# Minibinder variants against a Leptospira TetR/AcrR family transcriptional regulator

Target sequence: MVTWMENNTLSETVSISSEPELTPDTDSARDDKEANHEKTQRKQDESKARIIRSAMKLFAERGFFETRIPEIAAHAKVGVGSLYRHFRNKDDIFNEAFRTAAHEFSKFFDEASLKNSSPRERFFDFWQGLGTFSHRKLDQLILIERNLSSYLLDEESRKEANLLRKKISDYFTPFPGETHLQSVYPSIILGSFTGILRSQAISDKRLETAILKESAEMLWDGFSKLPKSEPNKKKEKQNRKS

Starting binder sequence: MSDSIREVLRELEQAVRDEDPDLADVIESIREGRGKNPENILRNIKVLFEDDPEAYEAIKARIES

This is the structural model for those sequences.
Amino acid sequence: MVTWMENNTLSETVSISSEPELTPDTDSARDDKEANHEKTQRKQDESKARIIRSAMKLFAERGFFETRIPEIAAHAKVGVGSLYRHFRNKDDIFNEAFRTAAHEFSKFFDEASLKNSSPRERFFDFWQGLGTFSHRKLDQLILIERNLSSYLLDEESRKEANLLRKKISDYFTPFPGETHLQSVYPSIILGSFTGILRSQAISDKRLETAILKESAEMLWDGFSKLPKSEPNKKKEKQNRKS
Amino acid sequence: MSDSIREVLRELEQAVRDEDPDLADVIESIREGRGKNPENILRNIKVLFEDDPEAYEAIKARIES
């Protein structure tokens, strides 16, 4: 991975980009505890992050009701007591996981350039972006898609879900015309993409470039048959006499 | 997209294919995709290399040149 970059000229000394965020798993074993206040604080921060990542994965795979707190703790390699130090209950974990996923998704798609792009170009860019996002953040994408309209969202998470739905809809503006489908476009697009991913995982296949291209073309062909932009209906109806 | 951007992506794809074939497949899909303006290409590359920001900056410099 690094070889191509090193051949091409970073101007300066290149350090390894990420901090080592993990220490070896020797776990406190026979350790002394005296300097552990500093380690304990850092372990608490790392524990919260592990809990959120594990919750995203388990909620994405199983859903909210089929996921148990002890399973999250075991997957995150933390004690259940440590989990309760960070979160009151499963609802708190779920909502923070959802908001974390929503923030990452929004950040990725907020950086897209939509100016001077046709609706077709924006659709294919969005679909390609889902492929890119899912490569690194699959659990987050599934969690978002499953839960955008979930009654499990608390008030703060619901506000974020509403903003996210608006961002997705705006991505396709000025997409043709008002239709009965406008309120469900985000769900159709995200659900179709995640459905493809689930189908490939069941078949033990990777997400292939050809599948991404052909599914985008199929969906775009359907979208392009929707009604074209309708002028403001209030003004147009007044003019339509005779 | 320009031929030069397409070539950068092809080189990047080949450089990573042996170590991370799943990443190489995603880069291939970007290279073969339709929405190929440089800004959106860079957005995709940025998330793929978020753990290696110096790699991202080198790729960005090549694409924007």

All structures and binding effects described here were predicted by computation, and none is an experimental finding.

## Binder helices 2 and 3 and their connecting loop

The predicted effect of N44H was roughly neutral for binding, and the starting design remained the baseline. In helix 3, histidine preserved the asparagine's hydrogen bond and packing with target T132 and also reached target F108 and Q128. The pose shifted, however, and binder R34 lost its contacts with target F124 and E217, which may have offset the gains.

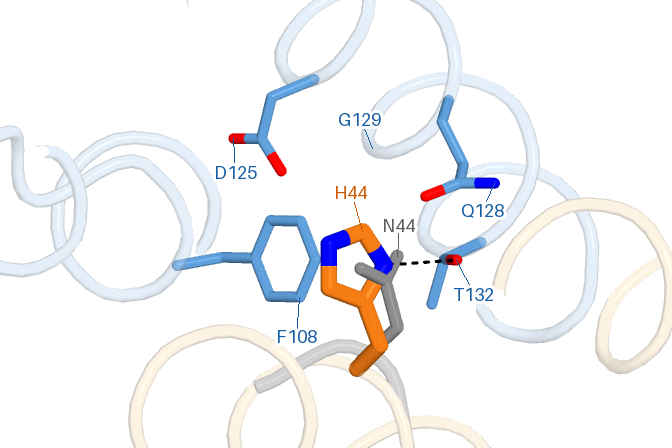
N44H near target F108, Q128 and T132, with the old side chain in gray, the new one in orange and target residues in blue. Dashes in these pictures mark polar contacts in a single prediction; some don't hold up in repeat predictions, and the text doesn't count them.

Predicted binding by the K46Y variant surpassed that of the baseline, which it replaced. The helix 3 lysine had only grazed target E111, and tyrosine made no persistent contact, so the benefit was probably indirect. In the shifted pose, binder K36 gained a salt bridge to target D125 and a hydrogen bond to target Q128, while binder S29 and I30 lost their contacts with that glutamine.

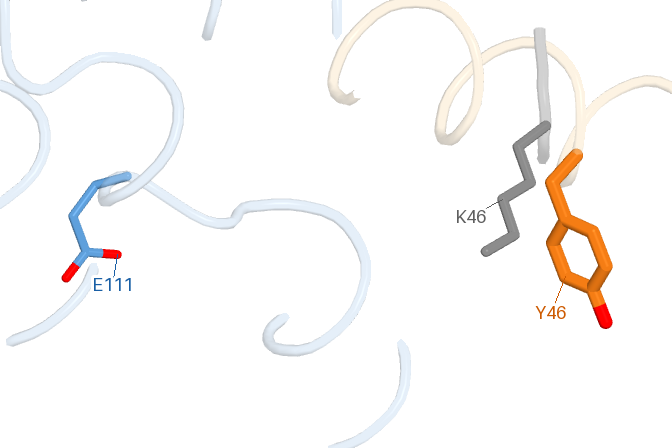
K46Y near target E111.

Where D25E was made, predicted affinity fell steeply, and the substitution was discarded. The helix 2 aspartate had formed a salt bridge with target R206 and a backbone hydrogen bond to target T209. The variant could not be placed reliably on the target. Since glutamate keeps the charge, its extra length may have been the difficulty.

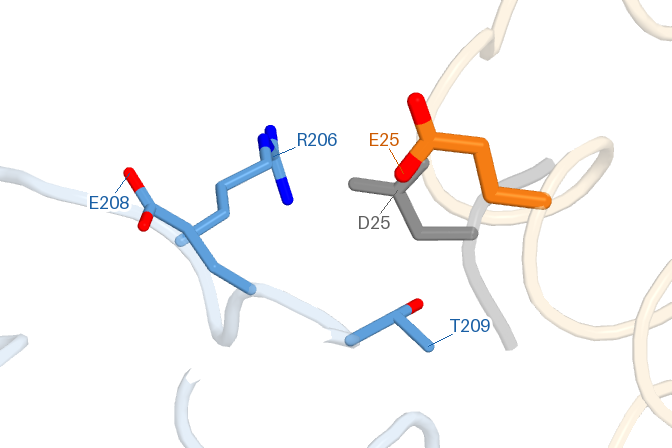
D25E near target R206, E208 and T209.

With N37T, the binder outperformed the baseline in predicted binding, and the substitution was carried forward. The loop asparagine had hydrogen-bonded to the backbone of target S113, which threonine only brushed, and binder D25 lost its bond to target T209. These contacts did not explain the improvement.

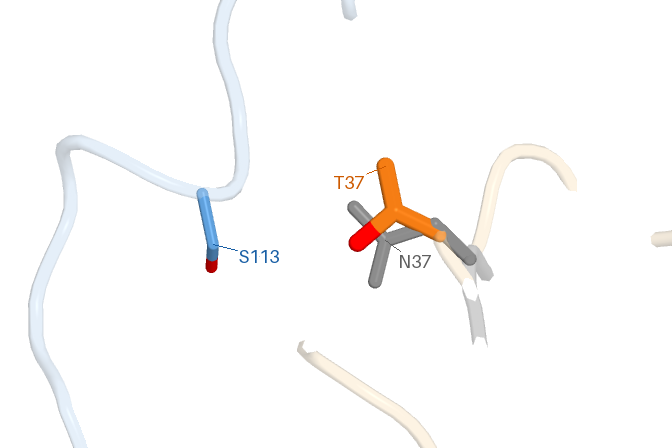
N37T near target S113.

N40E was predicted to be strongly unfavorable for binding and was not retained. In helix 3, asparagine had hydrogen-bonded to target D125. Glutamate bonded to target S113 instead, in a shifted pose, and brought a negative charge close to D125. Exchanging a hydrogen bond donor for a repelling carboxylate probably outweighed the new contacts between binder helix 1 and target M1.

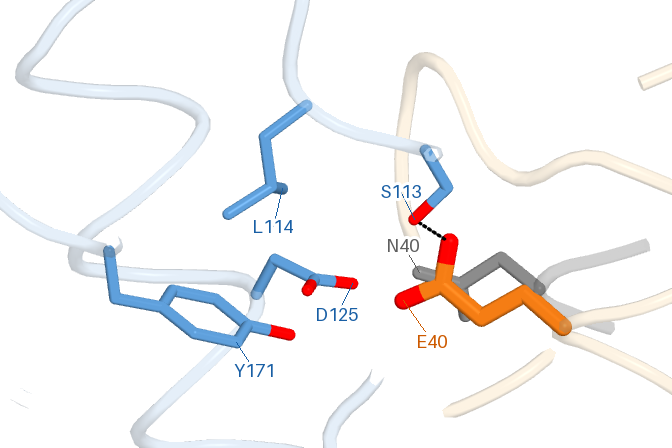
N40E near target S113, L114 and D125.

## Binder helix 3 and the surrounding contacts

Computed binding by the L12W/N44R variant trailed far behind the baseline, which was kept. In helix 1, tryptophan rested against target W4, which leucine had scarcely reached. Arginine retained contact with target F108, Q128 and T132 and added a salt bridge to target D125, but lacked the asparagine's hydrogen bond to T132. The pose shifted, and binder K36, N40 and R43 lost hydrogen bonds to the target. Arginine may have displaced its neighbors, although the tryptophan could also have contributed.

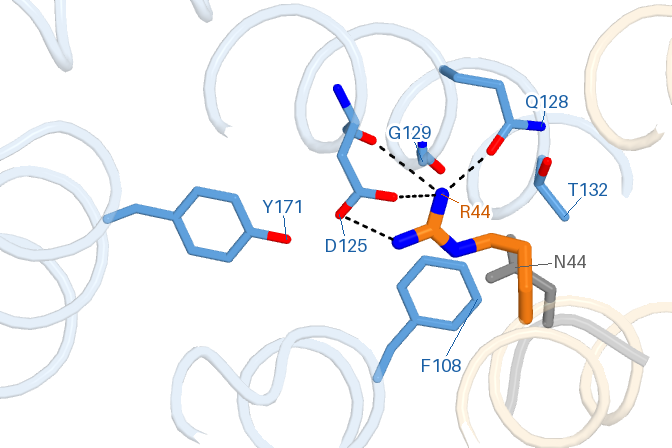
N44R near target F108, D125, Q128 and T132.

When E11F/N44T was introduced, predicted affinity dropped sharply, and neither substitution was kept. Binder E11 in helix 1 had hydrogen-bonded to target W4, and binder N44 to target Q128 and T132. Phenylalanine cannot make such a bond, and threonine has less reach than asparagine. No dependable complex was obtained, so the responsibility could not be divided.

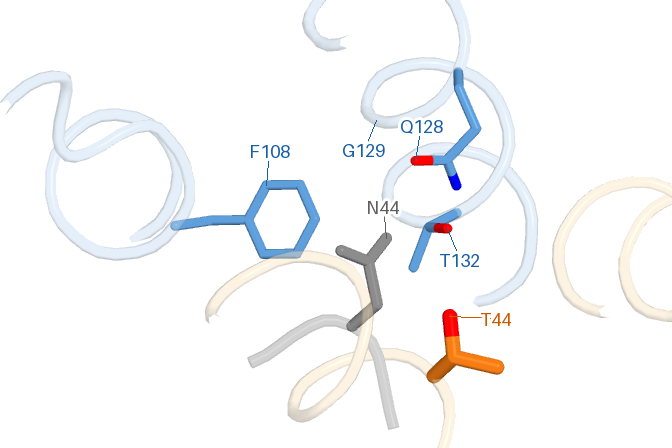
N44T overlaid on the earlier design's pose, near target F108, Q128 and T132.

Assessed again, now on the K46Y/N37T baseline, N44H underperformed in predicted binding and was set aside. Here the asparagine hydrogen-bonded to both target Q128 and T132, whereas histidine bonded only to T132. As the pose moved, binder R43 lost its bond to target S113, and binder I59 and R62 left target W4. The same substitution may have cost more this time because the asparagine had acquired a larger role.

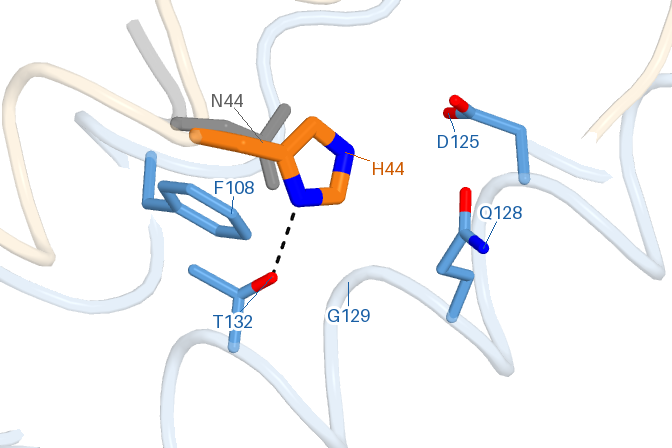
N44H near target F108, Q128 and T132.

The modelled effect of G35V/F49H on binding was strongly unfavorable, and the baseline stood. The loop glycine had lain at the fringe of target S117 and E121, and the helix 3 phenylalanine at the fringe of target L10. The variant had no reliable placement. A β-branched valine might have strained the loop, or histidine might have weakened the binder's own packing, but these slight contacts established neither explanation.

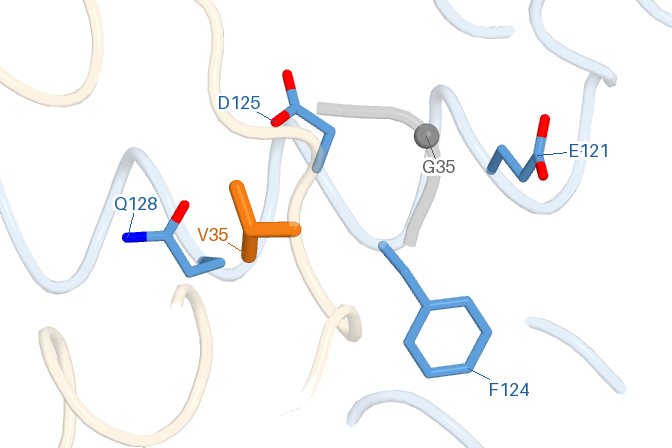
G35V overlaid on the earlier design's pose, near target E121, F124 and D125.

Predicted binding by the N40R/L48Q variant fell far short of the baseline, and the pair was dropped. In helix 3, N40 had hydrogen-bonded to target D125, while L48 had lain against target T132 and H135. No credible pose emerged. Although arginine complements the charge of D125, it may have been too long, and glutamine made a nonpolar contact polar. Either could have been responsible.

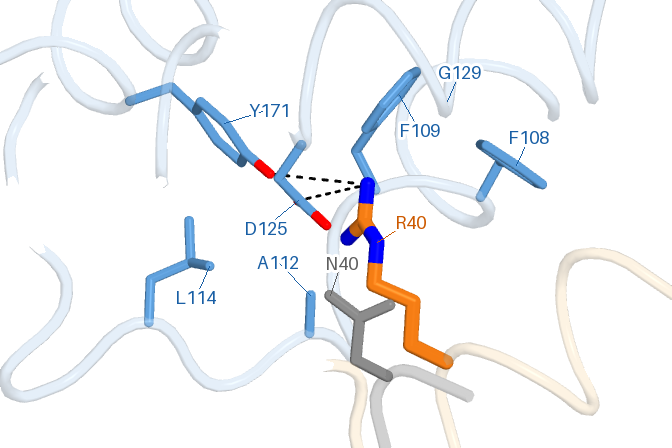
N40R near target F108, L114 and D125.

## The binder loop and its flanking helices

Where T37D was made, computed affinity slipped, so threonine was retained. Both residues made only glancing contact with target S113, but with aspartate, binder N40 lost its hydrogen bond to target D125. The added charge may have disturbed the loop leading into helix 3.

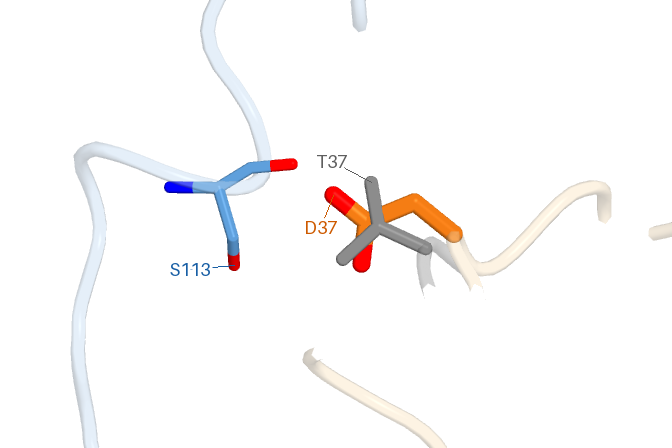
T37D near target S113.

The V16M/R43V variant underperformed the baseline in predicted binding and was not adopted. In helix 1, methionine reached target M1, where valine had made no lasting contact. In helix 3, the new valine lay against target K107 and F108 but could not reproduce the arginine's hydrogen bonds to target S113 and the F108 backbone. The pose shifted, and binder N40 again lost target D125. These polar losses plausibly outweighed the added packing, though neither substitution was examined alone.

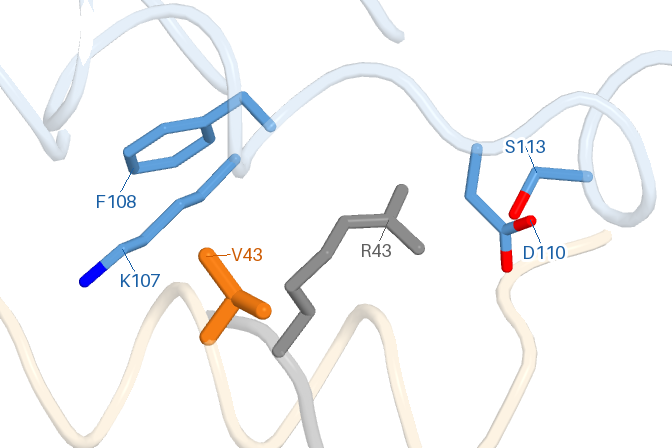
R43V near target K107, F108, D110 and S113.

V26L/R62E had a strongly unfavorable predicted effect on binding and was discarded. Binder V26 in helix 2 had sat against target T132 and H135, and binder R62 in helix 4 against target W4. The variant's pose was uncertain. Leucine may have crowded its site, or glutamate may have been a poorer partner than arginine for the aromatic ring.

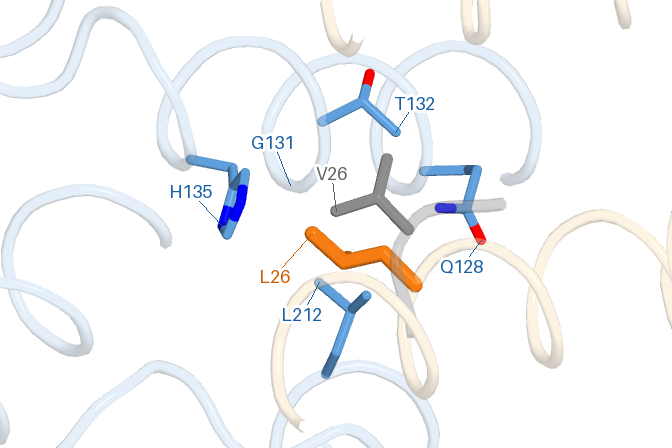
V26L near target G131, T132 and H135.

## Binder helix 2 and the adjoining loop

Modelled binding by the L23W variant lagged far behind the baseline, and leucine was kept. That leucine had rested on target H135, whereas the variant could not be positioned with confidence. The much larger indole ring probably did not fit the available space.

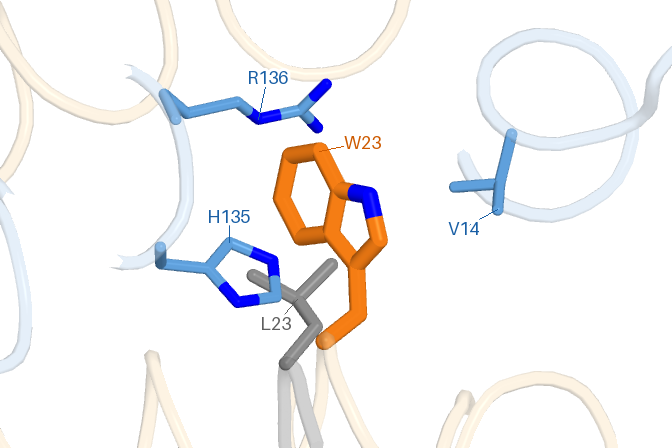
L23W overlaid on the earlier design's pose, near target V14, H135 and R136.

With D22A/G35Y, predicted affinity climbed, and this variant became the baseline. Alanine in helix 2 gave up the aspartate's salt bridge to target R206. In the loop, where glycine had made little contact, tyrosine lay across target E121 and D125 and hydrogen-bonded to the D125 backbone. The pose shifted, bringing binder D25 and E28 into contact with target T209. The tyrosine's broad ring and polar tip offered a plausible explanation, but its contribution was not separated from the alanine's.

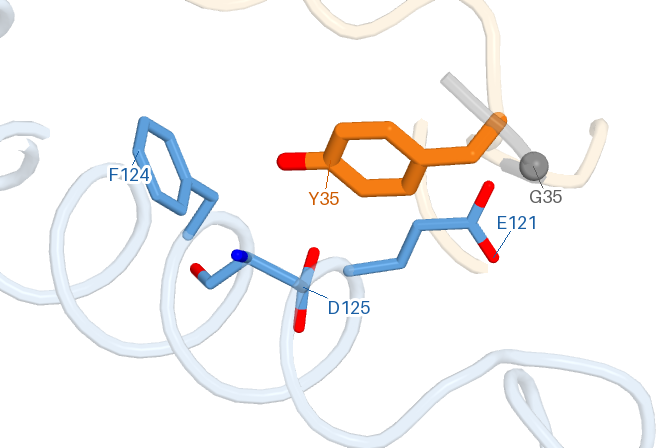
G35Y near target E121, F124 and D125.

In predicted binding, K36R performed far below the baseline, and lysine was retained in the loop. Both side chains formed a salt bridge with target D125 and a hydrogen bond with target Q128, so their own contacts did not explain the result. The bulkier guanidinium may have acted indirectly, as binder S29, R43 and R62 lost contacts with target Q128, S113 and N8, respectively.

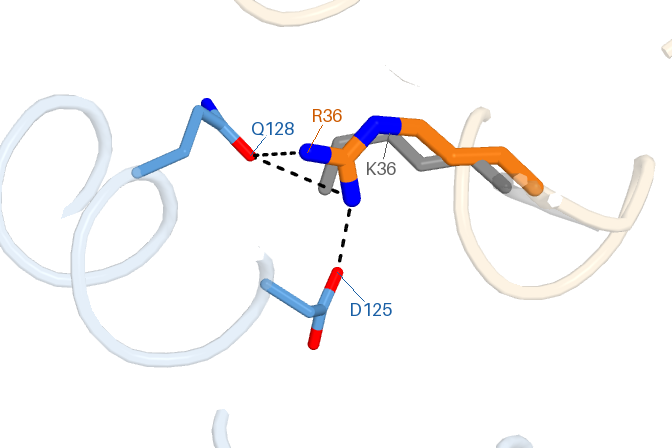
K36R near target D125 and Q128.

The computed effect of E32W was approximately neutral for binding, leaving the baseline unchanged. The helix 2 glutamate had only skimmed target T209 and K213. Tryptophan covered both, along with target Q128 and L212, while binder R62 lost its packing against target N8. The broader contact brought no evident advantage.

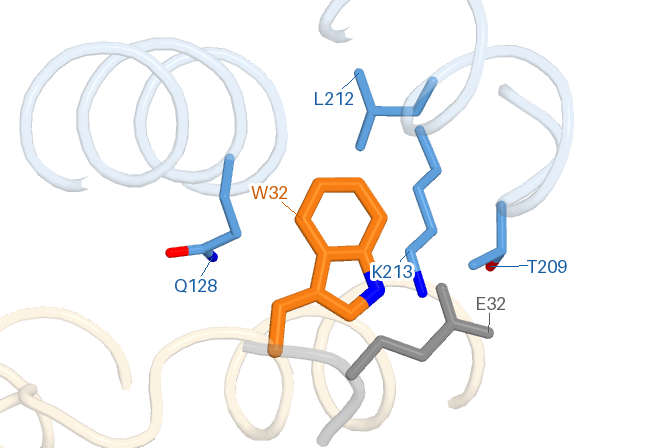
E32W near target Q128, T209, L212 and K213.

## The interface as a whole

The best design carried D22A/G35Y/N37T/K46Y. Its predicted binding was far better than that of the starting design, and its interface was modelled with confidence.

Final binder sequence: MSDSIREVLRELEQAVRDEDPALADVIESIREGRYKTPENILRNIYVLFEDDPEAYEAIKARIES

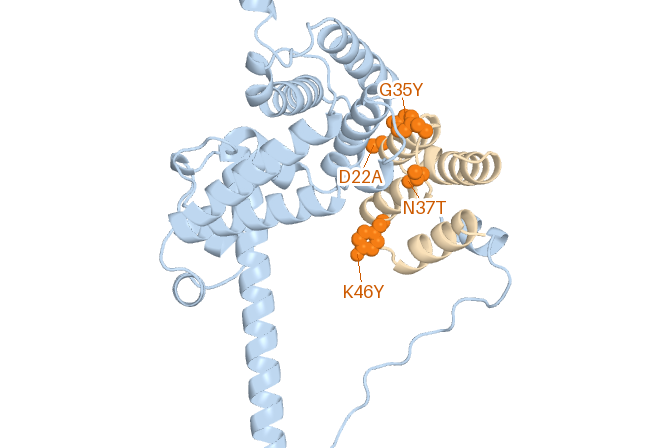
The whole final complex, with the target in pale blue, the binder in pale orange and side chains that differ from the start as orange spheres.

The predictions favored a closely fitted polar network around target D125, Q128 and T132, supplied by lysine at binder position 36 and asparagines at 40 and 44. Every variant that lost the bond from binder N40 to target D125 fared worse. Binder R43 extended the network to target F108, D110 and S113, and threonine was preferred over asparagine or aspartate at binder position 37. Tyrosine at binder position 35 was favored in combination with alanine at 22, while tyrosine at 46 helped without a steady target contact.

Around this network, the favored design placed modest aliphatic side chains, binder L23, V26, V47 and L48, against the surface formed by target F108, T132 and H135. Acidic binder residues D25, E50 and D51 paired with target R206, K137 and R136, respectively, and binder helices 1 and 4 met target M1, W4, M5 and N8.

The predictions disfavored an acid at binder position 40, a bulky aromatic at 23, and even charge-preserving enlargements at 25 and 36. Additional contact was not enough by itself, and larger side chains were generally disfavored where the existing polar bonds were lost in accommodating them.